Q: The target is a peptidylprolyl isomerase from Eubacteriales, and the binder is an 88-residue minibinder.
Target sequence: MKENMKCIVNGQALSKTEFNRQKEYLKASFNQRQMEWKEEEIENLALEQMIGQALLLQEAGKKEIKPSAEKIEQNVENVRSQFSTEEEFNQALESQNMTLEQLEADISKELSVNDFLEQTIPREETVVTEEEISAFYEQYKANAGDQAQSLELVKGQIEQILSQQKVGHAIGKVVEKLKTESQIETFI
Starting binder sequence: SLSWRDIFATFEYIFELLADKKNKQVQDFRRFILKKVREEAAKNGGDGDKVAKALKKILKKELKELRESEDYDPELDTIIFMLLVVVS

This is the structural model for those sequences.
């Protein structure tokens, strides 16, 4: 009961078992990316991600945002098609201690969250303007001097960088607002 | 203003977009600067403005050292500029 709870988000219990699984996922991800990590750092990040995901899923649920079975199946097939054989697909699942049902559940959650975010974040918050591109380029040119590439050569890259930044910021604002509206308890 | 996590994600995206995976000097710098983002976040309680200010100082120092180095790499120079603009 309380002994297996890591946190409670608006009355929803998130287990220590789930927290430990998230930590192991993060460690594997950092190792694959050749990034050093500390246990405290992983624990803080895992908890933050679990809480954020729980908040977003709760909001999607309130709005009855659920992917169809057909869309889940399509996304599973997209994953499966990246493997040459069914055996390779099954081995990839086993290496992550995952069943097909767990993959489908994870896909369903991801689809619900993405749909909720798309409906919630205004398009204008993620659109990059010509003025923003120009301002970024002028700072880049000022620092690069004679080595500056022309705007025409770097404009697409600048737009992609700014777009990624805006999307990440907008998602962060949604999560922070949900946190201020929520009851969150954490346990040792 | 940007959170430290926005800074981290943007830096990682810049390397994904611009960095040659076979360029050892750039990949070493990627690991170095991403680690510095996390260290500054821990030191400053996650305050994005303080993290950005600290990273700006670090990146200016690294750029100066790169330009004075016999191992100058124009790809890394461009990347450091892009990172500097993000935190400026």
Structures and binding effects here are all computed, not measured. The first design makes three changes to the binder: D6->S and I14->L in helix 1, and F81->W in helix 4. D6 hydrogen-bonds to and packs against target H169, I14 packs on target I161, and F81 rests on target Y140, N143 and A144. What happens?

A: The combination is predicted to be strongly deleterious, so the starting design remains the current lead. The model finds no placement it trusts, so the new contacts can't be read. Nor can the loss be pinned on any one of the three changes.

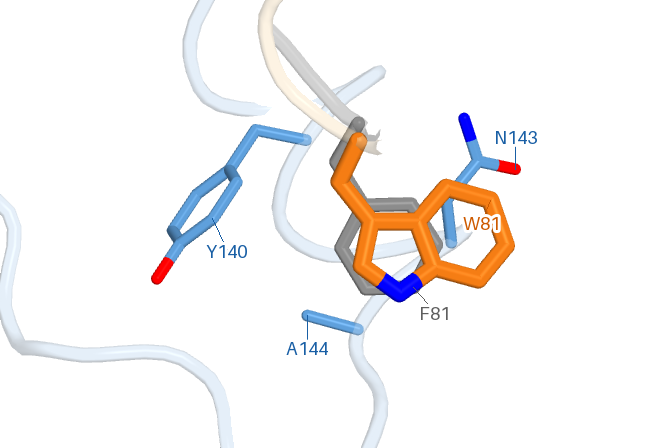
Close-up of F81->W with target residues Y140, N143 and A144; the old side chain is gray, the new one orange and the target's residues blue. Only one of the repeated predictions is pictured each time, with dashes for its possible hydrogen bonds; the discussion ignores those that don't recur across predictions.

Q: The next design changes E12->I in helix 1, with V85->L and V86->Y in helix 4. E12 forms a salt bridge with target R33. V85 packs on target F136, Q139 and Y140, while V86 only grazes F136 and Q165. How does it fare?

A: This one is also predicted to be strongly deleterious, and the current lead stands. Again there is no reliable placement. Isoleucine can't keep the salt bridge with R33, which may contribute, but the changes at 85 and 86 came along with it and their effects can't be separated.

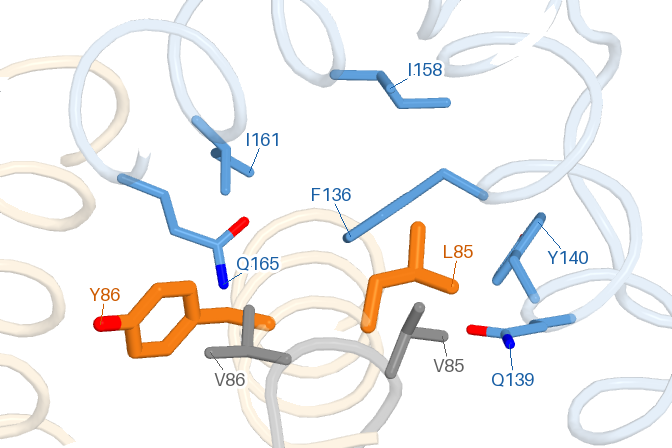
Close-up of V85->L and V86->Y with target residues F136, Q139, Y140, I158, I161 and Q165.

Q: Now a single change, T10->F in helix 1. T10 makes only slight contact with target I161 and Q165. Does a large aromatic ring help there?

A: No: the change is predicted to be strongly deleterious. The lead is unchanged, and the model offers no dependable pose to inspect. Phenylalanine is much larger than threonine, so a lack of room is a plausible cause, though an unconfirmed one.

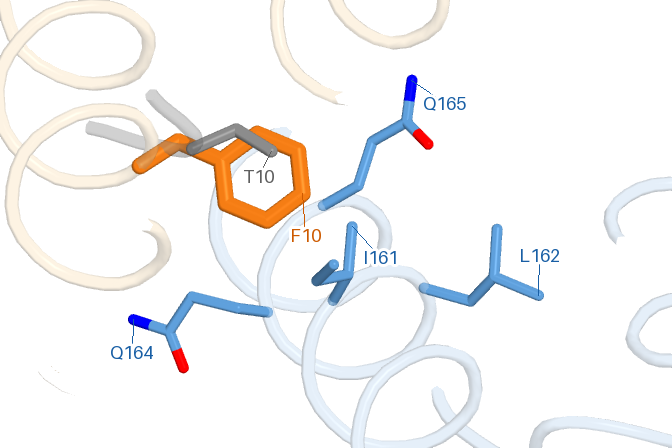
Close-up of T10->F with target residues I161, L162, Q164 and Q165.

Q: Same position, different chemistry: T10->Q puts a longer, polar side chain where T10 lightly touches target I161 and Q165. What now?

A: Strongly deleterious again, by prediction, and again without a trustworthy pose. The current lead keeps T10. Glutamine is polar and phenylalanine is not, but both are bigger than threonine, so size is the simplest inference that covers both results.

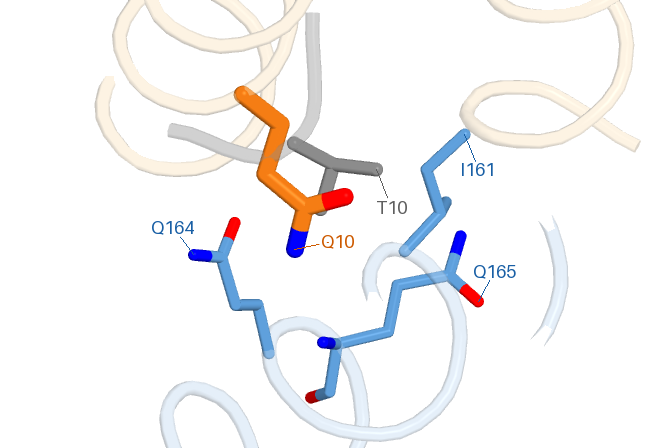
Close-up of T10->Q with target residues I161, Q164 and Q165.

Q: The next design combines E12->L and Y13->F in helix 1 with R67->K in helix 3. E12 has its salt bridge with target R33, Y13 packs on target Q160, I161 and Q164, and R67 hydrogen-bonds to the backbone of target N143. What is the verdict?

A: Together they are predicted to be strongly beneficial, and this design becomes the current lead. L12 now packs on R33, while the binder's E16 takes up a salt bridge with that same arginine. F13 keeps all three of Y13's contacts, K67 hydrogen-bonds to Q147 instead, and M82 gains packing on V154. R33 thus keeps an acidic partner and gains a nonpolar one, which may help, but no single change can claim the gain.

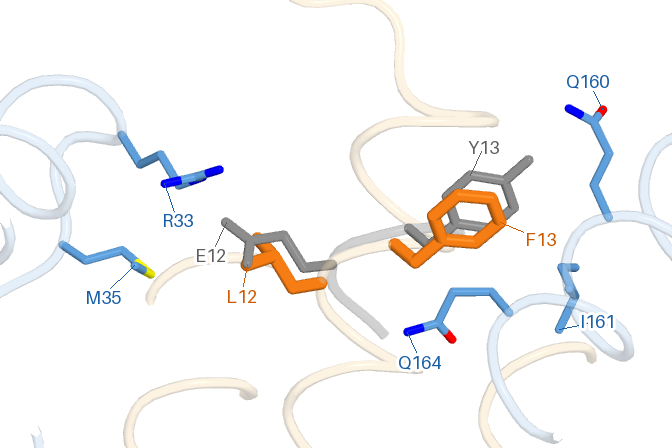
Close-up of Y13->F and E12->L with target residues R33, M35, Q160, I161 and Q164.

Q: From that lead, R38->E reverses a charge in helix 2. R38 packs on target F30, hydrogen-bonds to the backbone of target E36 and forms a salt bridge with target E41. What does the reversal do?

A: It is predicted to be strongly deleterious, so the lead keeps R38. E38 now sits near E41, and R38's contacts are gone. Two negative charges close together should repel, which is the likely reason.

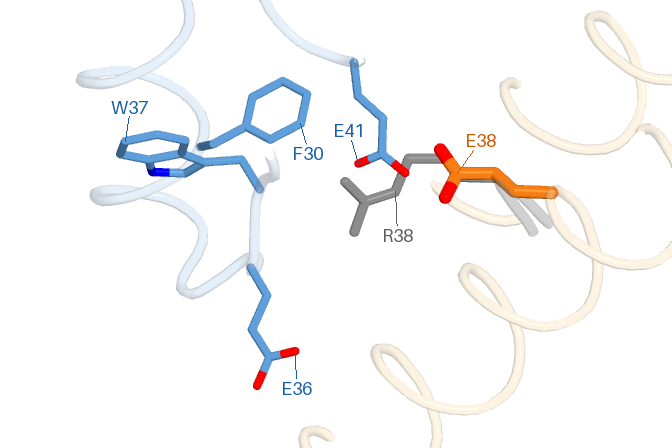
Close-up of R38->E with target residues F30, E36, W37 and E41.

Q: Three changes follow: R5->H in helix 1, R31->Y in helix 2 and V85->N in helix 4. R5 has a salt bridge with target E48, R31 hydrogen-bonds to and packs on target Q34, and V85 packs on target F136, Q139 and Y140. Do they work together?

A: The set is predicted to be strongly deleterious, and the current lead survives. H5 scarcely reaches E48, Y31 moves to E36, and N85 holds F136 and hydrogen-bonds to Q139 but loses Y140. The whole binder also shifts: some contacts appear, while T10, K35 and K67 lose their polar links to Q164, E36 and Q147. Losing the salt bridge at E48 may matter, but the design doesn't isolate it.

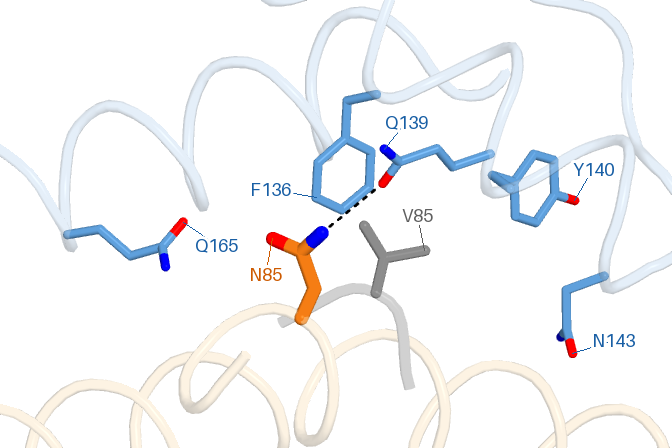
Close-up of V85->N with target residues F136, Q139, Y140, N143 and Q165.

Q: Next is L17->R, in the middle of helix 1. L17 packs on target Q157, Q160 and I161. Can a long, charged side chain replace it?

A: Not according to the prediction, which calls it plainly deleterious, so L17 stays in the lead. R17 makes no lasting contact with the target. Neighbouring L18 and M82 pick up packing on I161, but M82 gives up Y140. A charged group is probably a poor substitute for a nonpolar one beside I161.

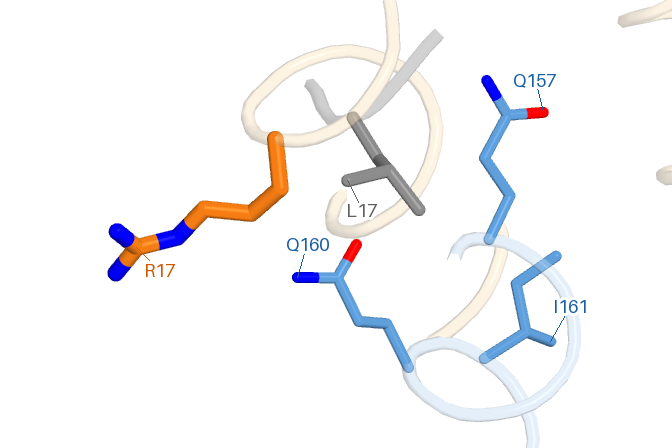
Close-up of L17->R with target residues Q157, Q160 and I161.

Q: Y72->F removes just a hydroxyl group from a binder loop. Y72 hydrogen-bonds to target Q147. Is that hydroxyl worth anything?

A: It seems so: its removal is predicted to be plainly deleterious, and the current lead retains Y72. F72 merely brushes Q147. Phenylalanine has no hydroxyl to hydrogen-bond with, and that is the likely cost.

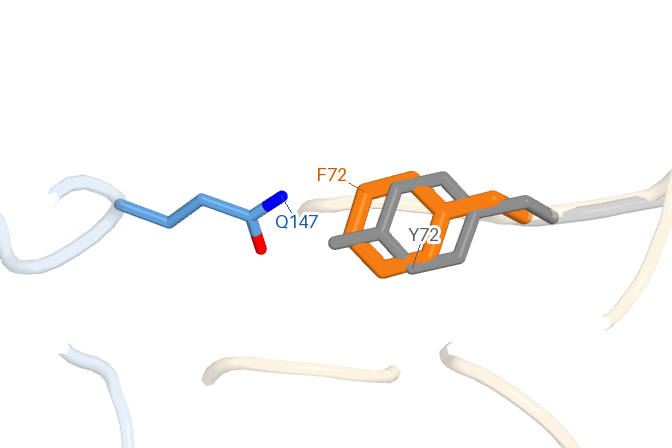
Close-up of Y72->F with target residue Q147.

Q: F13->K returns to a position already altered in the lead. F13, in helix 1, packs on target Q160, I161 and Q164. What does lysine do?

A: The change is predicted to be neutral, so the lead keeps F13. K13 holds on to Q164 but drops Q160 and I161, and T10 loses its hydrogen bond to Q164. Those losses would suggest a penalty, and the contacts don't explain why none appears.

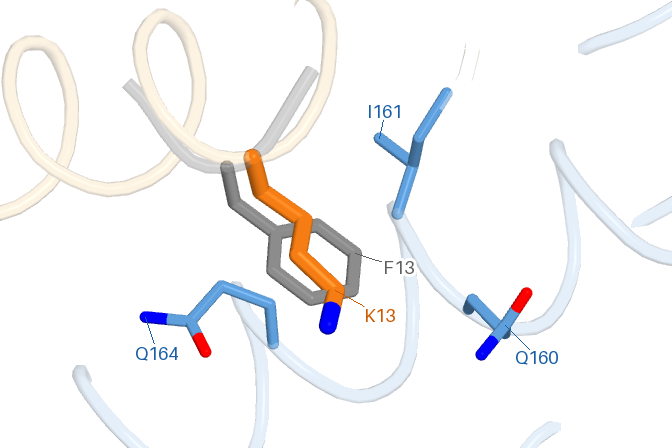
Close-up of F13->K with target residues Q160, I161 and Q164.

Q: One helix 1 leucine remains untested alone: L18->K. L18 packs on target Q157. Does this position accept a charge?

A: The prediction is strongly deleterious, with no pose firm enough to show where K18 goes. L18 remains in the current lead. Swapping a nonpolar side chain for a charged one may be the problem, though no contacts are available to test that idea.

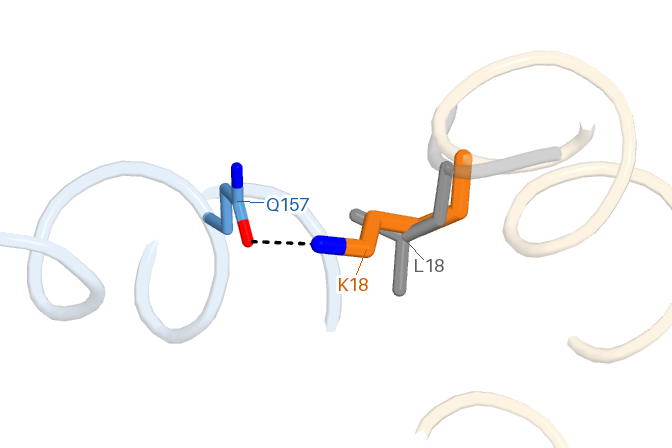
Close-up of L18->K with target residue Q157.

Q: In helix 4, F81->M exchanges an aromatic ring for a flexible nonpolar chain. F81 packs on target Y140, N143 and A144. Is the ring needed?

A: Apparently not: the change is predicted to be clearly beneficial, and the current lead now carries M81. It packs on the same three residues, its backbone gains a hydrogen bond to N143, and the binder's L84 also packs on N143. Methionine's flexibility may let it keep the nonpolar packing while the helix settles closer to N143.

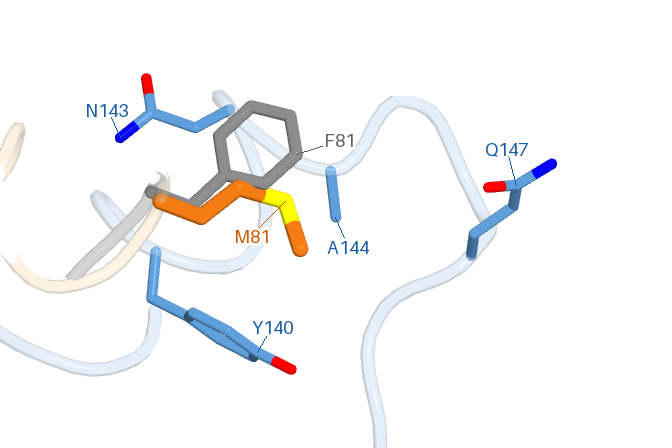
Close-up of F81->M with target residues Y140, N143, A144 and Q147.

Q: D6->E, near the start of helix 1, keeps the negative charge but lengthens the side chain. In the lead, D6 hydrogen-bonds to target H169. Does the extra length matter?

A: It is predicted to be clearly beneficial, so E6 joins the current lead. E6 keeps the hydrogen bond to H169 and packs against it as well. The longer side chain probably allows both.

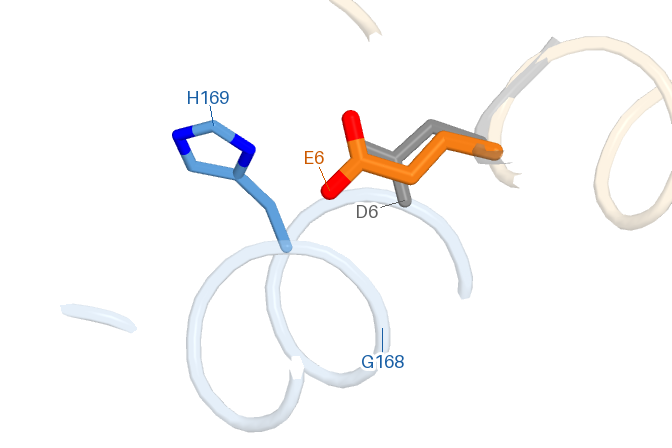
Close-up of D6->E with target residues G168 and H169.

Q: Another triple: R30->Y and R38->V in helix 2, with L63->H in helix 3. R30 hydrogen-bonds to the backbone of target R33. R38 packs on target F30, hydrogen-bonds to the backbone of E36 and pairs with E41. L63 just touches target N143. How does this design do?

A: Strongly deleterious is the prediction, and the lead is unchanged. Y30 hydrogen-bonds to and packs on R33, H63 is still marginal at N143, and V38 packs on E41 but has no charge to pair with it. That lost salt bridge is a reasonable suspect, given the result of R38->E alone, but the three changes remain unseparated.

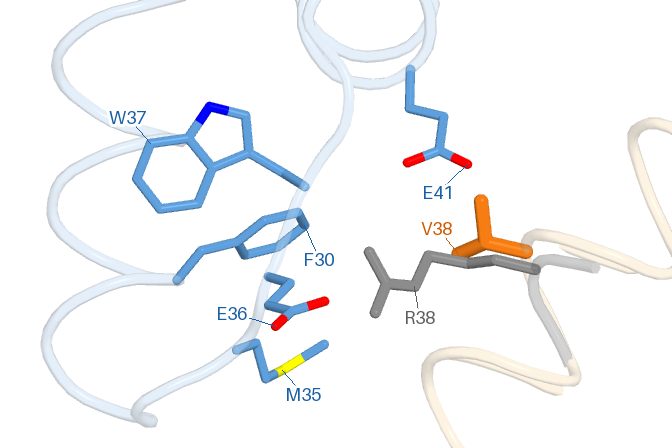
Close-up of R38->V with target residues F30, M35, E36, W37 and E41.

Q: L17->I swaps one nonpolar side chain for another of the same size. L17 packs on target Q157, Q160 and I161. Does the shape matter?

A: Hardly: the change is predicted to be neutral, and L17 stays in the current lead. I17 packs on the same three residues, so similar size and polarity probably preserve the fit.

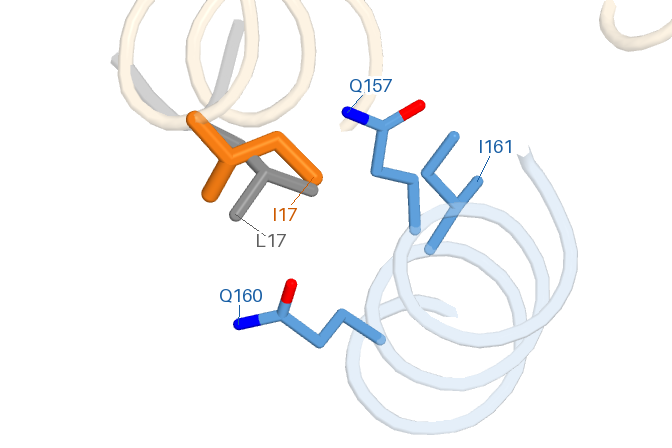
Close-up of L17->I with target residues Q157, Q160 and I161.

Q: The last design joins L17->Q and L18->M in helix 1 with V85->I in helix 4. L17 packs on target Q157, Q160 and I161, L18 on Q157, and V85 on F136, Q139 and Y140. What is the result?

A: The trio is predicted to be plainly deleterious. Q17 has no stable target contact, M18 reaches I161 as well as Q157, and I85 keeps all of V85's contacts. Elsewhere, T78 loses its hydrogen bond to Q149, M81 its backbone bond to N143, and M82 its packing on V154. The polar side chain at 17 may be a weak point, as arginine was, but the cause isn't isolated.

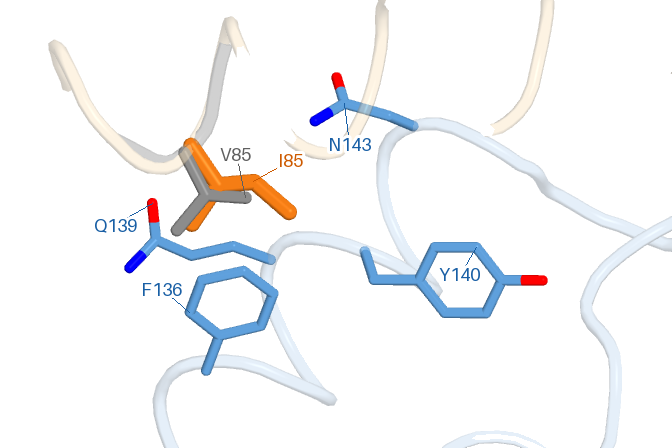
Close-up of V85->I with target residues F136, Q139, Y140 and N143.

Q: Which design finishes as the overall best?

A: The lead carrying D6->E, E12->L, Y13->F, R67->K and F81->M. It is predicted to be far better than the starting design, with a confidently modelled interface.
Final binder sequence: SLSWREIFATFLFIFELLADKKNKQVQDFRRFILKKVREEAAKNGGDGDKVAKALKKILKKELKELKESEDYDPELDTIIMMLLVVVS

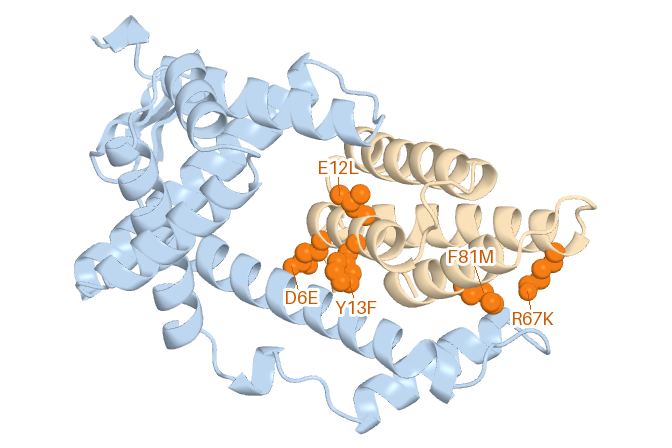
The whole final complex, with the target pale blue, the binder pale orange and the side chains that differ from the start shown as orange spheres.

Q: So what does this target want from a binder?

A: The predictions favor a nonpolar core flanked by well-matched charges. In helix 1, position 17 needs a nonpolar side chain against target Q157, Q160 and I161: leucine and isoleucine serve equally, while arginine is unfavorable. Leucine is the safe choice at 18, where lysine fares badly. Position 13 is more forgiving, since phenylalanine and lysine rank alike. In helix 4, methionine at 81 suits Y140, N143 and A144, and V85 is best left alone, although its replacements were only tried in company.

Around that core, R38 should stay positive to meet E41; glutamate there is strongly unfavorable. Glutamate at 6 suits H169 better than aspartate, and Y72 should keep its hydroxyl for Q147. R5 opposite E48 looks worth keeping, on less certain evidence. Leucine at 12 belongs to a successful combination, but its own share is unknown.

The things to avoid are larger side chains in place of T10, charge at 17 or 18, and a negative charge facing E41.